Changes to a nanobody against a four helix bundle protein

The surface covered by the nanobody lay across two helices of the target, a four helix bundle protein from Alphaproteobacteria, and reached its amino terminus. It offered a largely nonpolar patch with a histidine in it and several arginines along the rim. All structures and outcomes here were computed, so every verdict rests on a predicted interface and none on a measured affinity.

Target sequence: MTLAESCYAFTKPFPREEMFGLTSQIRRAAASVAANIAEGHGRESTVSFVHFLRIAQGSLKELETHLLPSGRVGLTQPEPLNAIVKRCESVGRQLRALIRSLQRRVEIEKGSR

Starting nanobody: QVQLQESGGGLEQPGGSLRLSCATSGVNLSNSVMGWYRQAPGKQRELVATFFLREPIGYADFVEGRFTISRDNAKNTVYLQMNGLRPEDTAVYYCHAYTARSPDEPADEYWGQGTQVTVSS

Here is the predicted structure of the unmutated complex.
Amino acid sequence: MTLAESCYAFTKPFPREEMFGLTSQIRRAAASVAANIAEGHGRESTVSFVHFLRIAQGSLKELETHLLPSGRVGLTQPEPLNAIVKRCESVGRQLRALIRSLQRRVEIEKGSR
Amino acid sequence: QVQLQESGGGLEQPGGSLRLSCATSGVNLSNSVMGWYRQAPGKQRELVATFFLREPIGYADFVEGRFTISRDNAKNTVYLQMNGLRPEDTAVYYCHAYTARSPDEPADEYWGQGTQVTVSS
């Protein structure tokens, strides 16, 4: 199950008044993470890939920012929230590692030209 | 030494299915993004699907839900399940990776040799 699919399921029981609030923001941010990774990969330029991965990092931080209030105001149980937060932490670590490696490749590409 | 080798291509009828395999060696999947590209004669190579970590991340719009990227860690293999094949899907399909041994080393780019998919009209 992708992060975006998990966030959709997580917000499905939210009250209807959240349709344009936290539900919308959580779903949009989660979808944006996946979309930017795919967009960057398809560009076939290491510099462009890093650019889109950094946008994905921003979307992931936005997602985390919206997840926390949902727990504080009682829209969700602690277990589903913790599971998604752990998932976000894992994606964040992997994005950071990949970006670092790609930035080093960018430096090599510049030096080889 | 990183190696990517595709298999599973062939001739199929419209509406048919194929499963492409990309056998990998030397790939550090913790620091990798994997994907499938395709190139039709006279066209530019284009992304089909991308896979990051333990999940598919995205698909090109033309896939329209017909293809699924997946991974078997025990076999070090990435798959592309292709359903609802159309003549427009005729192309050489390439497995692709960006991977590094660690975050402090440069990521390297690797391509497979390609496998031909032909969908009759």

Residues are numbered sequentially along each chain, without an antibody numbering scheme. At the start, the nanobody's CDR2 lay against target Ala34, Ile37, Val91 and Gln94, its framework met target His41, and its CDR3 followed the helix bearing target Ser101, Arg104 and Arg105. Each trial was compared with the parent, the best design up to that point.

Trial 1. The change p.Asn28Thr replaced a CDR1 asparagine that had no steady contact with the target. It was classed as affinity-enhancing in the prediction and became the parent. Thr28 made no steady contact either. Elsewhere, binder Leu47 gained target Ala38 and binder Glu55 gained target Val91, while binder Phe52 and Leu53 lost some packing. These shifts did not explain the gain.

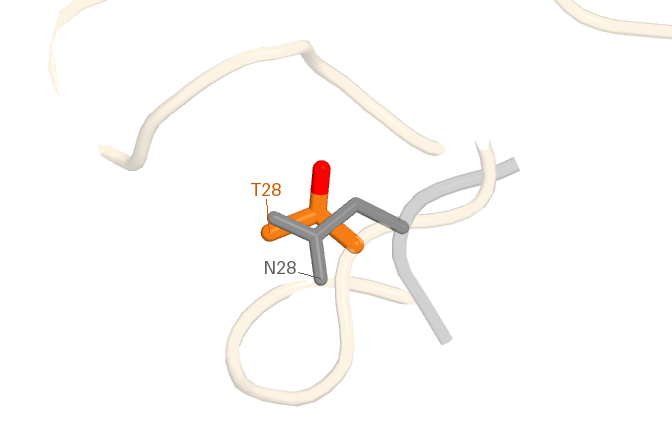
The p.Asn28Thr site, with no target residue near enough to draw; close-ups show the old side chain in gray, the new in orange and target residues in blue. Only one of the repeated predictions is pictured each time, with dashes for its possible hydrogen bonds; the description keeps to bonds found in a majority of the models.

Trial 2. In CDR3, p.Glu105Ser shortened a residue whose backbone hydrogen-bonded to target Ser101. The predicted outcome was a large loss of binding, and the parent stayed. The variant could not be placed on the target with confidence. Serine could have made the same backbone bond, so the glutamate may have mattered for loop shape or for its charge near the target's arginines.

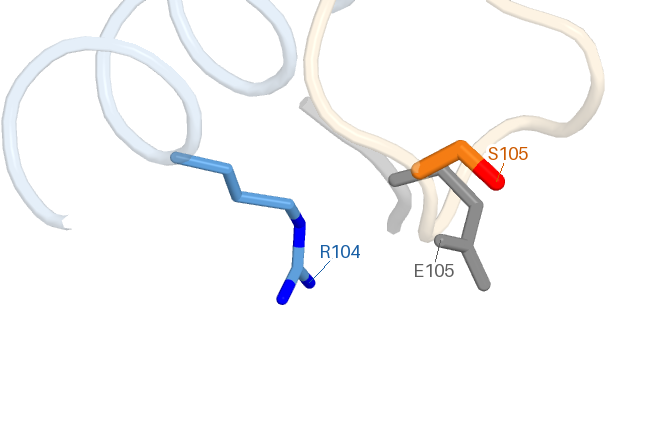
The p.Glu105Ser site with target Arg104.

Trial 3. The change p.Leu53Ala trimmed a CDR2 leucine that only grazed target Gln94. Predicted binding was reduced, and the change was dropped. Ala53 packed against Gln94, but binder Leu47 and Glu55 lost the contacts gained in trial 1. The leucine's bulk may have helped seat the loop despite its light contact.

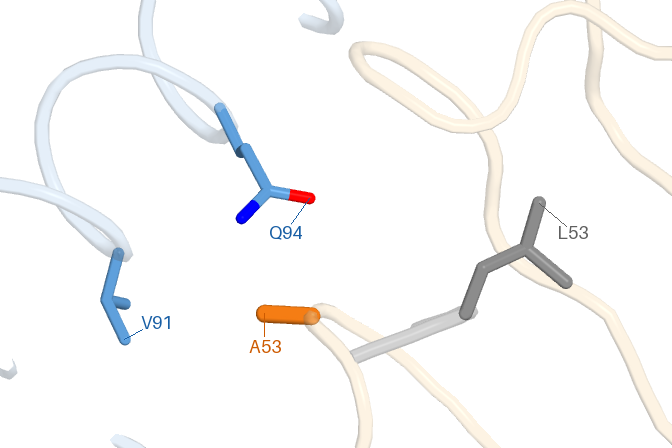
The p.Leu53Ala site with target Val91 and Gln94, the parent overlaid on the variant's pose.

Trial 4. With p.Gly58Asn, a side chain was added to a CDR2 position that had just brushed target Thr2. The binder was predicted to bind far more loosely, and the parent was retained. No reliable pose emerged. Asparagine may have crowded the nearby target helix or disfavored a backbone shape open to glycine.

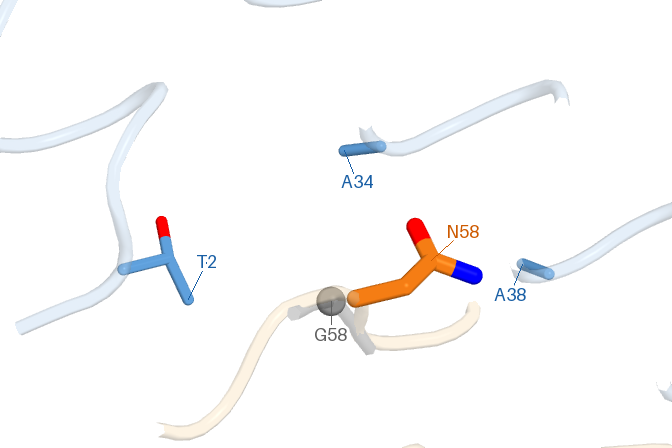
The p.Gly58Asn variant overlaid on the parent's pose, with target Thr2, Ala34 and Ala38.

Trial 5. The pair p.Gly58Asn/p.Tyr98Trp combined that change with a larger ring in CDR3, where the tyrosine had packed against target His41, Phe49 and Leu102. The modelled interface bound worse, and the pair was set aside. Asn58 rested on target Ala38, while Trp98 kept Phe49 and Leu102 but not His41. Binder Tyr37 also lost its hydrogen bond to the His41 backbone. The setback was smaller than with p.Gly58Asn alone, suggesting that tryptophan partly compensated.

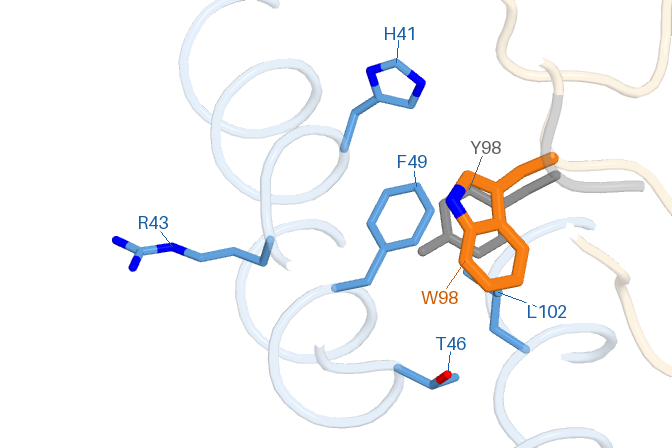
The p.Tyr98Trp site with target His41, Arg43, Thr46, Phe49 and Leu102.

Trial 6. The change p.Tyr59Gly removed a CDR2 ring that had made only glancing contact with target Thr2. Once it was made, the predicted interaction was severely undermined, and the parent stood. The model gave no trustworthy arrangement of the complex. So small a contact could hardly account for this, and the tyrosine more plausibly supported the nanobody's own structure.

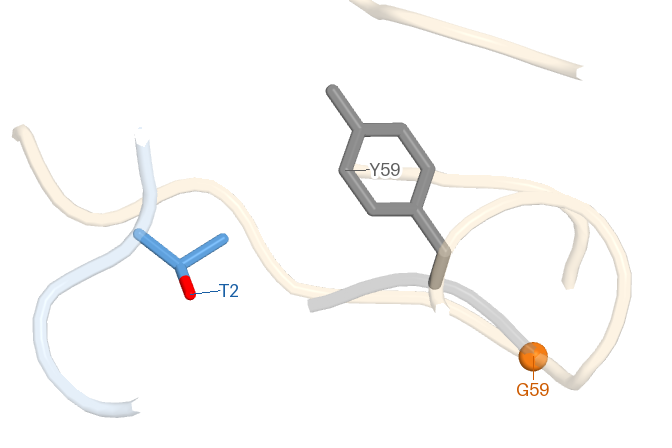
The p.Tyr59Gly variant overlaid on the parent's pose, with target Thr2.

Trial 7. In p.Arg54Ser/p.Tyr98Trp, the CDR2 arginine had scarcely reached target Gln94, and the tyrosine had lain against target His41, Phe49 and Leu102. The prediction classed the pair as affinity-enhancing, and both changes entered the parent. Ser54 hydrogen-bonded to Gln94 and Trp98 packed against Phe49 and Leu102, although several binder hydrogen bonds to target Ser101 disappeared. Removing a positive charge may have suited this arginine-rich surface, and the broader ring may have covered the nonpolar patch better. Neither change was tried alone, so the credit could not be divided.

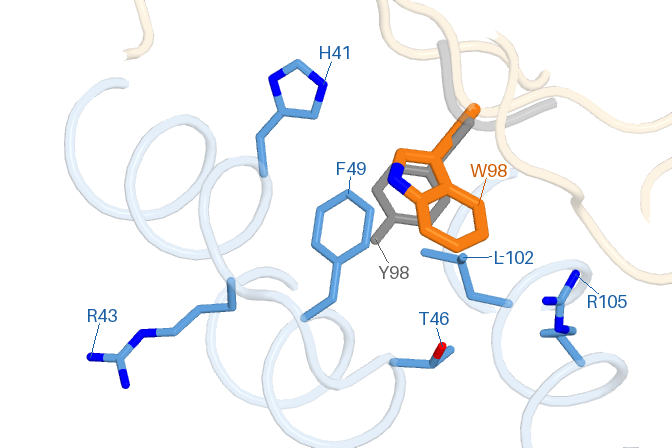
The p.Tyr98Trp site with target His41, Phe49, Leu102 and Arg105 among its neighbors.

Trial 8. The change p.Pro56Val replaced a CDR2 proline that rested on target Thr2. The computed outcome was a loss of binding, and proline was kept. Val56 reached target Val33, Ala34 and Ile37, but binder Ile57 lost Ala34 and binder Ser54 lost its bond to target Gln94. Proline probably held the turn in a shape worth more than the new nonpolar contacts.

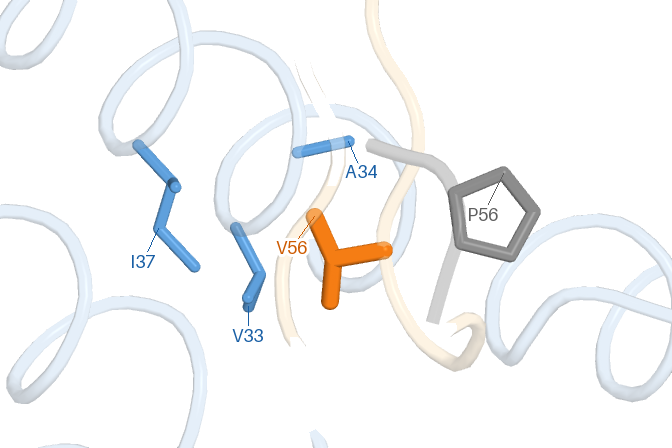
The p.Pro56Val site with target Val33, Ala34 and Ile37, the parent overlaid on the variant's pose.

Trial 9. The pair p.Gly35Leu/p.Trp98Phe enlarged a CDR1 glycine at the edge of target His41 and shrank the ring lying on target Phe49 and Leu102. Predicted binding was sharply reduced, and neither change was kept. The complex could not be modelled with confidence. Leucine may have crowded His41, or phenylalanine may have covered too little surface; the trial could not separate the two.

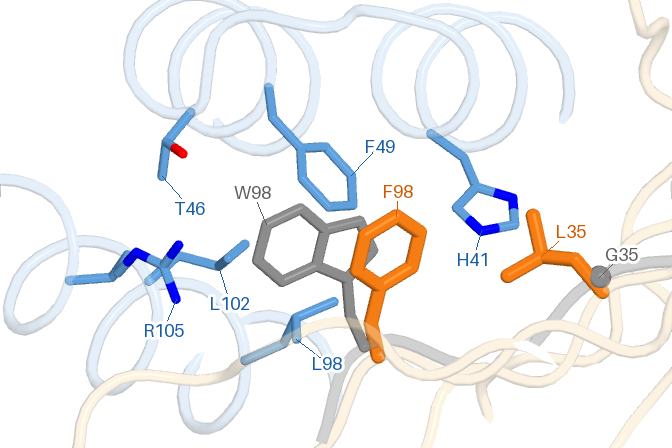
The p.Gly35Leu/p.Trp98Phe variant overlaid on the parent's pose, with target His41, Phe49, Leu98 and Leu102 among its neighbors.

Trial 10. The change p.Leu53Ala was made on the parent from trial 7, where the leucine still only skimmed target Gln94. The model had the binder binding more loosely, so leucine remained. Ala53 touched target Val91 and Gln94, but binder Ser54 lost its hydrogen bond and binder Asn31 and Tyr37 lost packing. As in trial 3, the smaller residue seemed to gain local contact at a cost elsewhere.

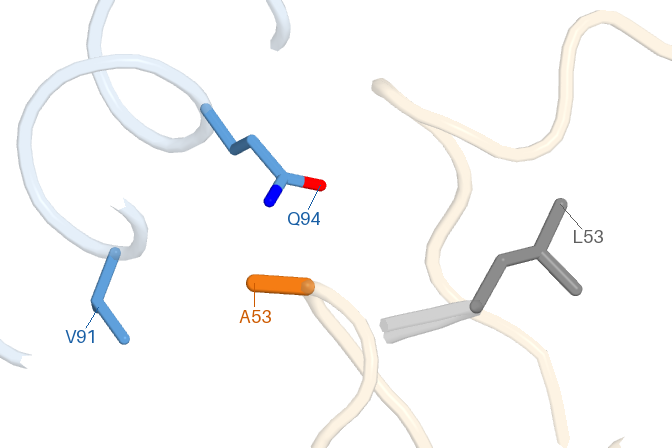
The p.Leu53Ala site with target Val91 and Gln94, the parent overlaid on the variant's pose.

Trial 11. With p.Ile57Glu/p.Gly58Arg, two charges entered CDR2, where the isoleucine had packed against target Ala34 and Ile37 and the glycine had grazed target Thr2. The interface was predicted to bind much worse, and the pair was discarded. No dependable pose was found. Burying glutamate on a nonpolar patch would be costly, and arginine may have been too bulky, but either could have been responsible.

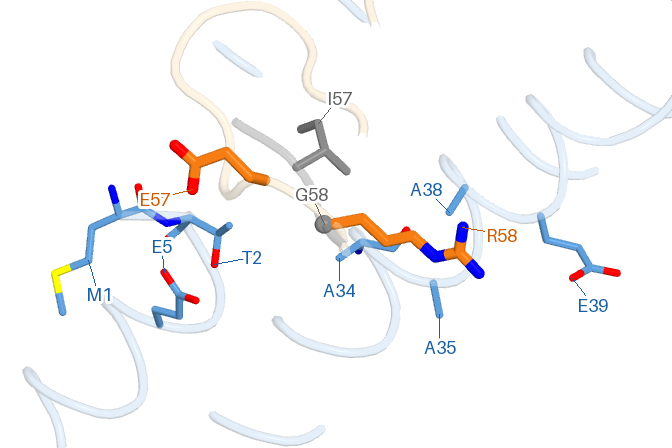
The p.Ile57Glu/p.Gly58Arg variant overlaid on the parent's pose, with nearby target residues including Thr2, Ala34, Ala38 and Glu39.

Trial 12. The change p.Phe52Tyr added a hydroxyl to a CDR2 ring that lay against target Ile37, Gln94 and Leu95. Once it was made, the predicted interaction was strengthened, and this variant became the parent. Tyr52 packed against target Ile37 and Leu98 and hydrogen-bonded to the Gln94 backbone. Binder Leu53 settled onto target Val91 and Gln94, while binder Ser54 gave up its hydrogen bond. Tyrosine probably suited the site by keeping an aromatic face while finding a polar partner for its tip.

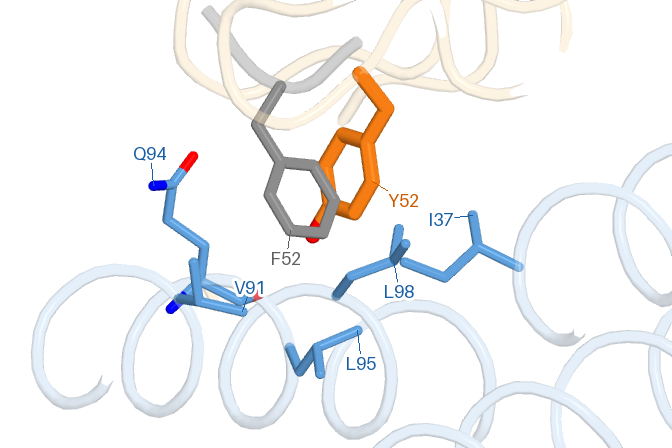
The p.Phe52Tyr site with target Ile37, Val91, Gln94, Leu95 and Leu98.

Trial 13. Here p.Leu53Ala shortened a leucine that now packed against both target Val91 and Gln94. It was classed as strongly affinity-reducing in the prediction and was not kept. The variant had no convincing pose. The penalty exceeded those of trials 3 and 10, consistent with the leucine contributing more directly beside binder Tyr52.

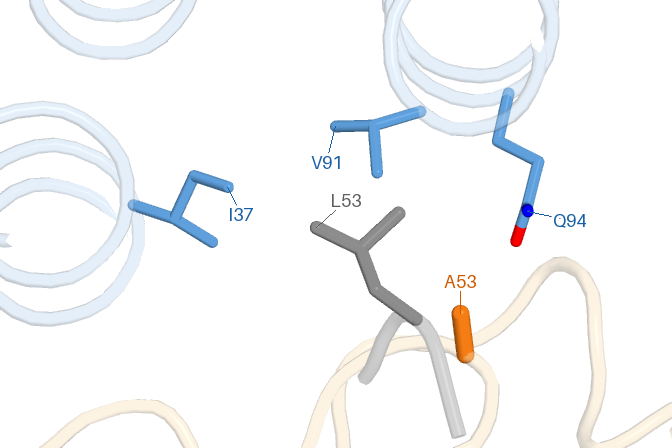
The p.Leu53Ala site with target Ile37, Val91 and Gln94.

Trial 14. The pair p.Leu53Ala/p.Glu105Ser altered the leucine on target Val91 and Gln94 and a glutamate now in only faint contact with target Ser101 and Arg104. The predicted outcome was a large loss of binding, leaving the parent in place. Ala53 merely brushed Gln94, and Ser105 stayed as marginal as the glutamate. Binder Ile57 also lost target Ala34 and Ala38. Since p.Leu53Ala alone had been very costly on this parent, the serine's share was unclear.

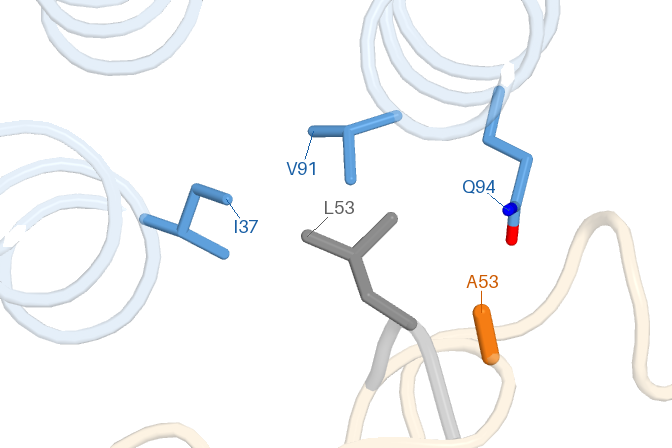
The p.Leu53Ala site in the double variant, with target Ile37, Val91 and Gln94.

Trial 15. In CDR3, p.Pro106Leu replaced a proline nestled against target Arg104, Arg105 and Ile108. Computed binding was greatly reduced, and proline was retained. Leu106 kept both arginines but lost Ile108, and binder Ala107 exchanged its packing and backbone-to-backbone bond with target Ser101 for a different hydrogen bond to that residue. The proline ring probably fixed the loop's alignment along the helix.

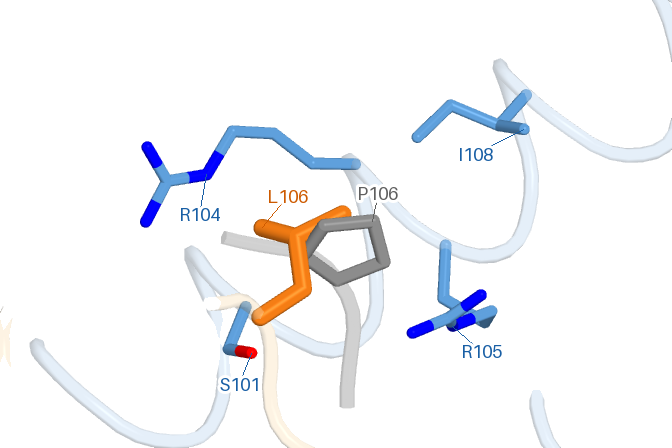
The p.Pro106Leu site with target Ser101, Arg104, Arg105 and Ile108.

Trial 16. The change p.Pro103Leu replaced another CDR3 proline, which packed against target Ala97. The binder was predicted to bind about as before, and the parent was kept. Leu103 lost that packing, but its backbone hydrogen-bonded to target Arg104. This position seemed less dependent on proline than binder position 106.

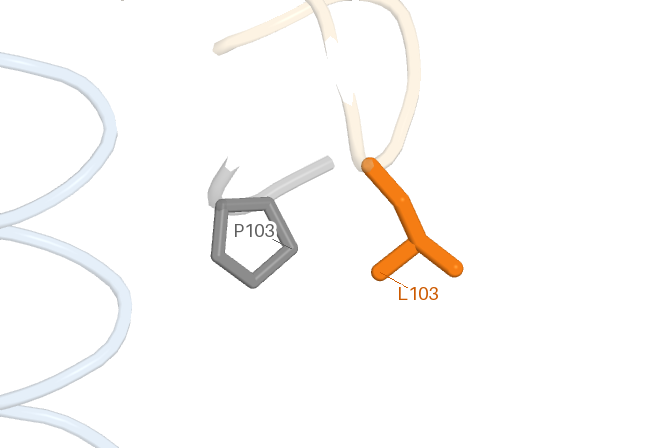
The p.Pro103Leu site, the parent overlaid on the variant's pose, with no target residue near enough to draw.

The best design was the one from trial 12, carrying p.Asn28Thr/p.Phe52Tyr/p.Arg54Ser/p.Tyr98Trp. It was predicted to bind far better than the start, with a confidently modelled interface.

Final nanobody: QVQLQESGGGLEQPGGSLRLSCATSGVTLSNSVMGWYRQAPGKQRELVATFYLSEPIGYADFVEGRFTISRDNAKNTVYLQMNGLRPEDTAVYYCHAWTARSPDEPADEYWGQGTQVTVSS

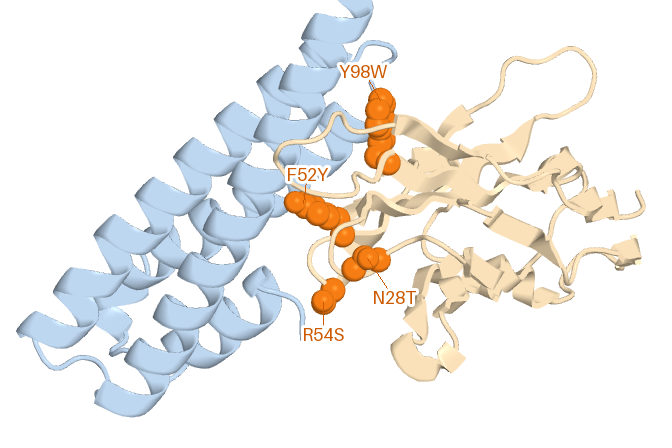
The final complex, with the target in pale blue, the binder in pale orange and the side chains that differ from the start as orange spheres.

The predictions favored a binder that covered the target's nonpolar patch with rings and aliphatic side chains. Binder Tyr52 lay on target Ile37 and Leu98 and bonded to the Gln94 backbone, with binder Leu53 on target Val91 and Gln94 and binder Ile57 on target Ala34, Ile37 and Ala38. Binder Trp98, adopted together with the small polar Ser54, covered target Phe49 and Leu102, while binder Val33, Leu47 and Thr50 surrounded target His41. At the rim, the favored design paired acids with arginines: binder Glu55, Asp104 and Asp108 met target Arg87, Arg104 and Arg105, respectively, though none of these acids was varied.

The predictions also favored keeping binder Pro56, Gly58, Tyr59, Glu105 and Pro106, probably in part for the structure they maintained, whereas position 103 tolerated leucine. They argued against shrinking binder Leu53, putting charges at positions 57 and 58 together, or pairing a bulky residue at 35 with a smaller ring at 98. Light contact with the target was no sign that a residue could be spared.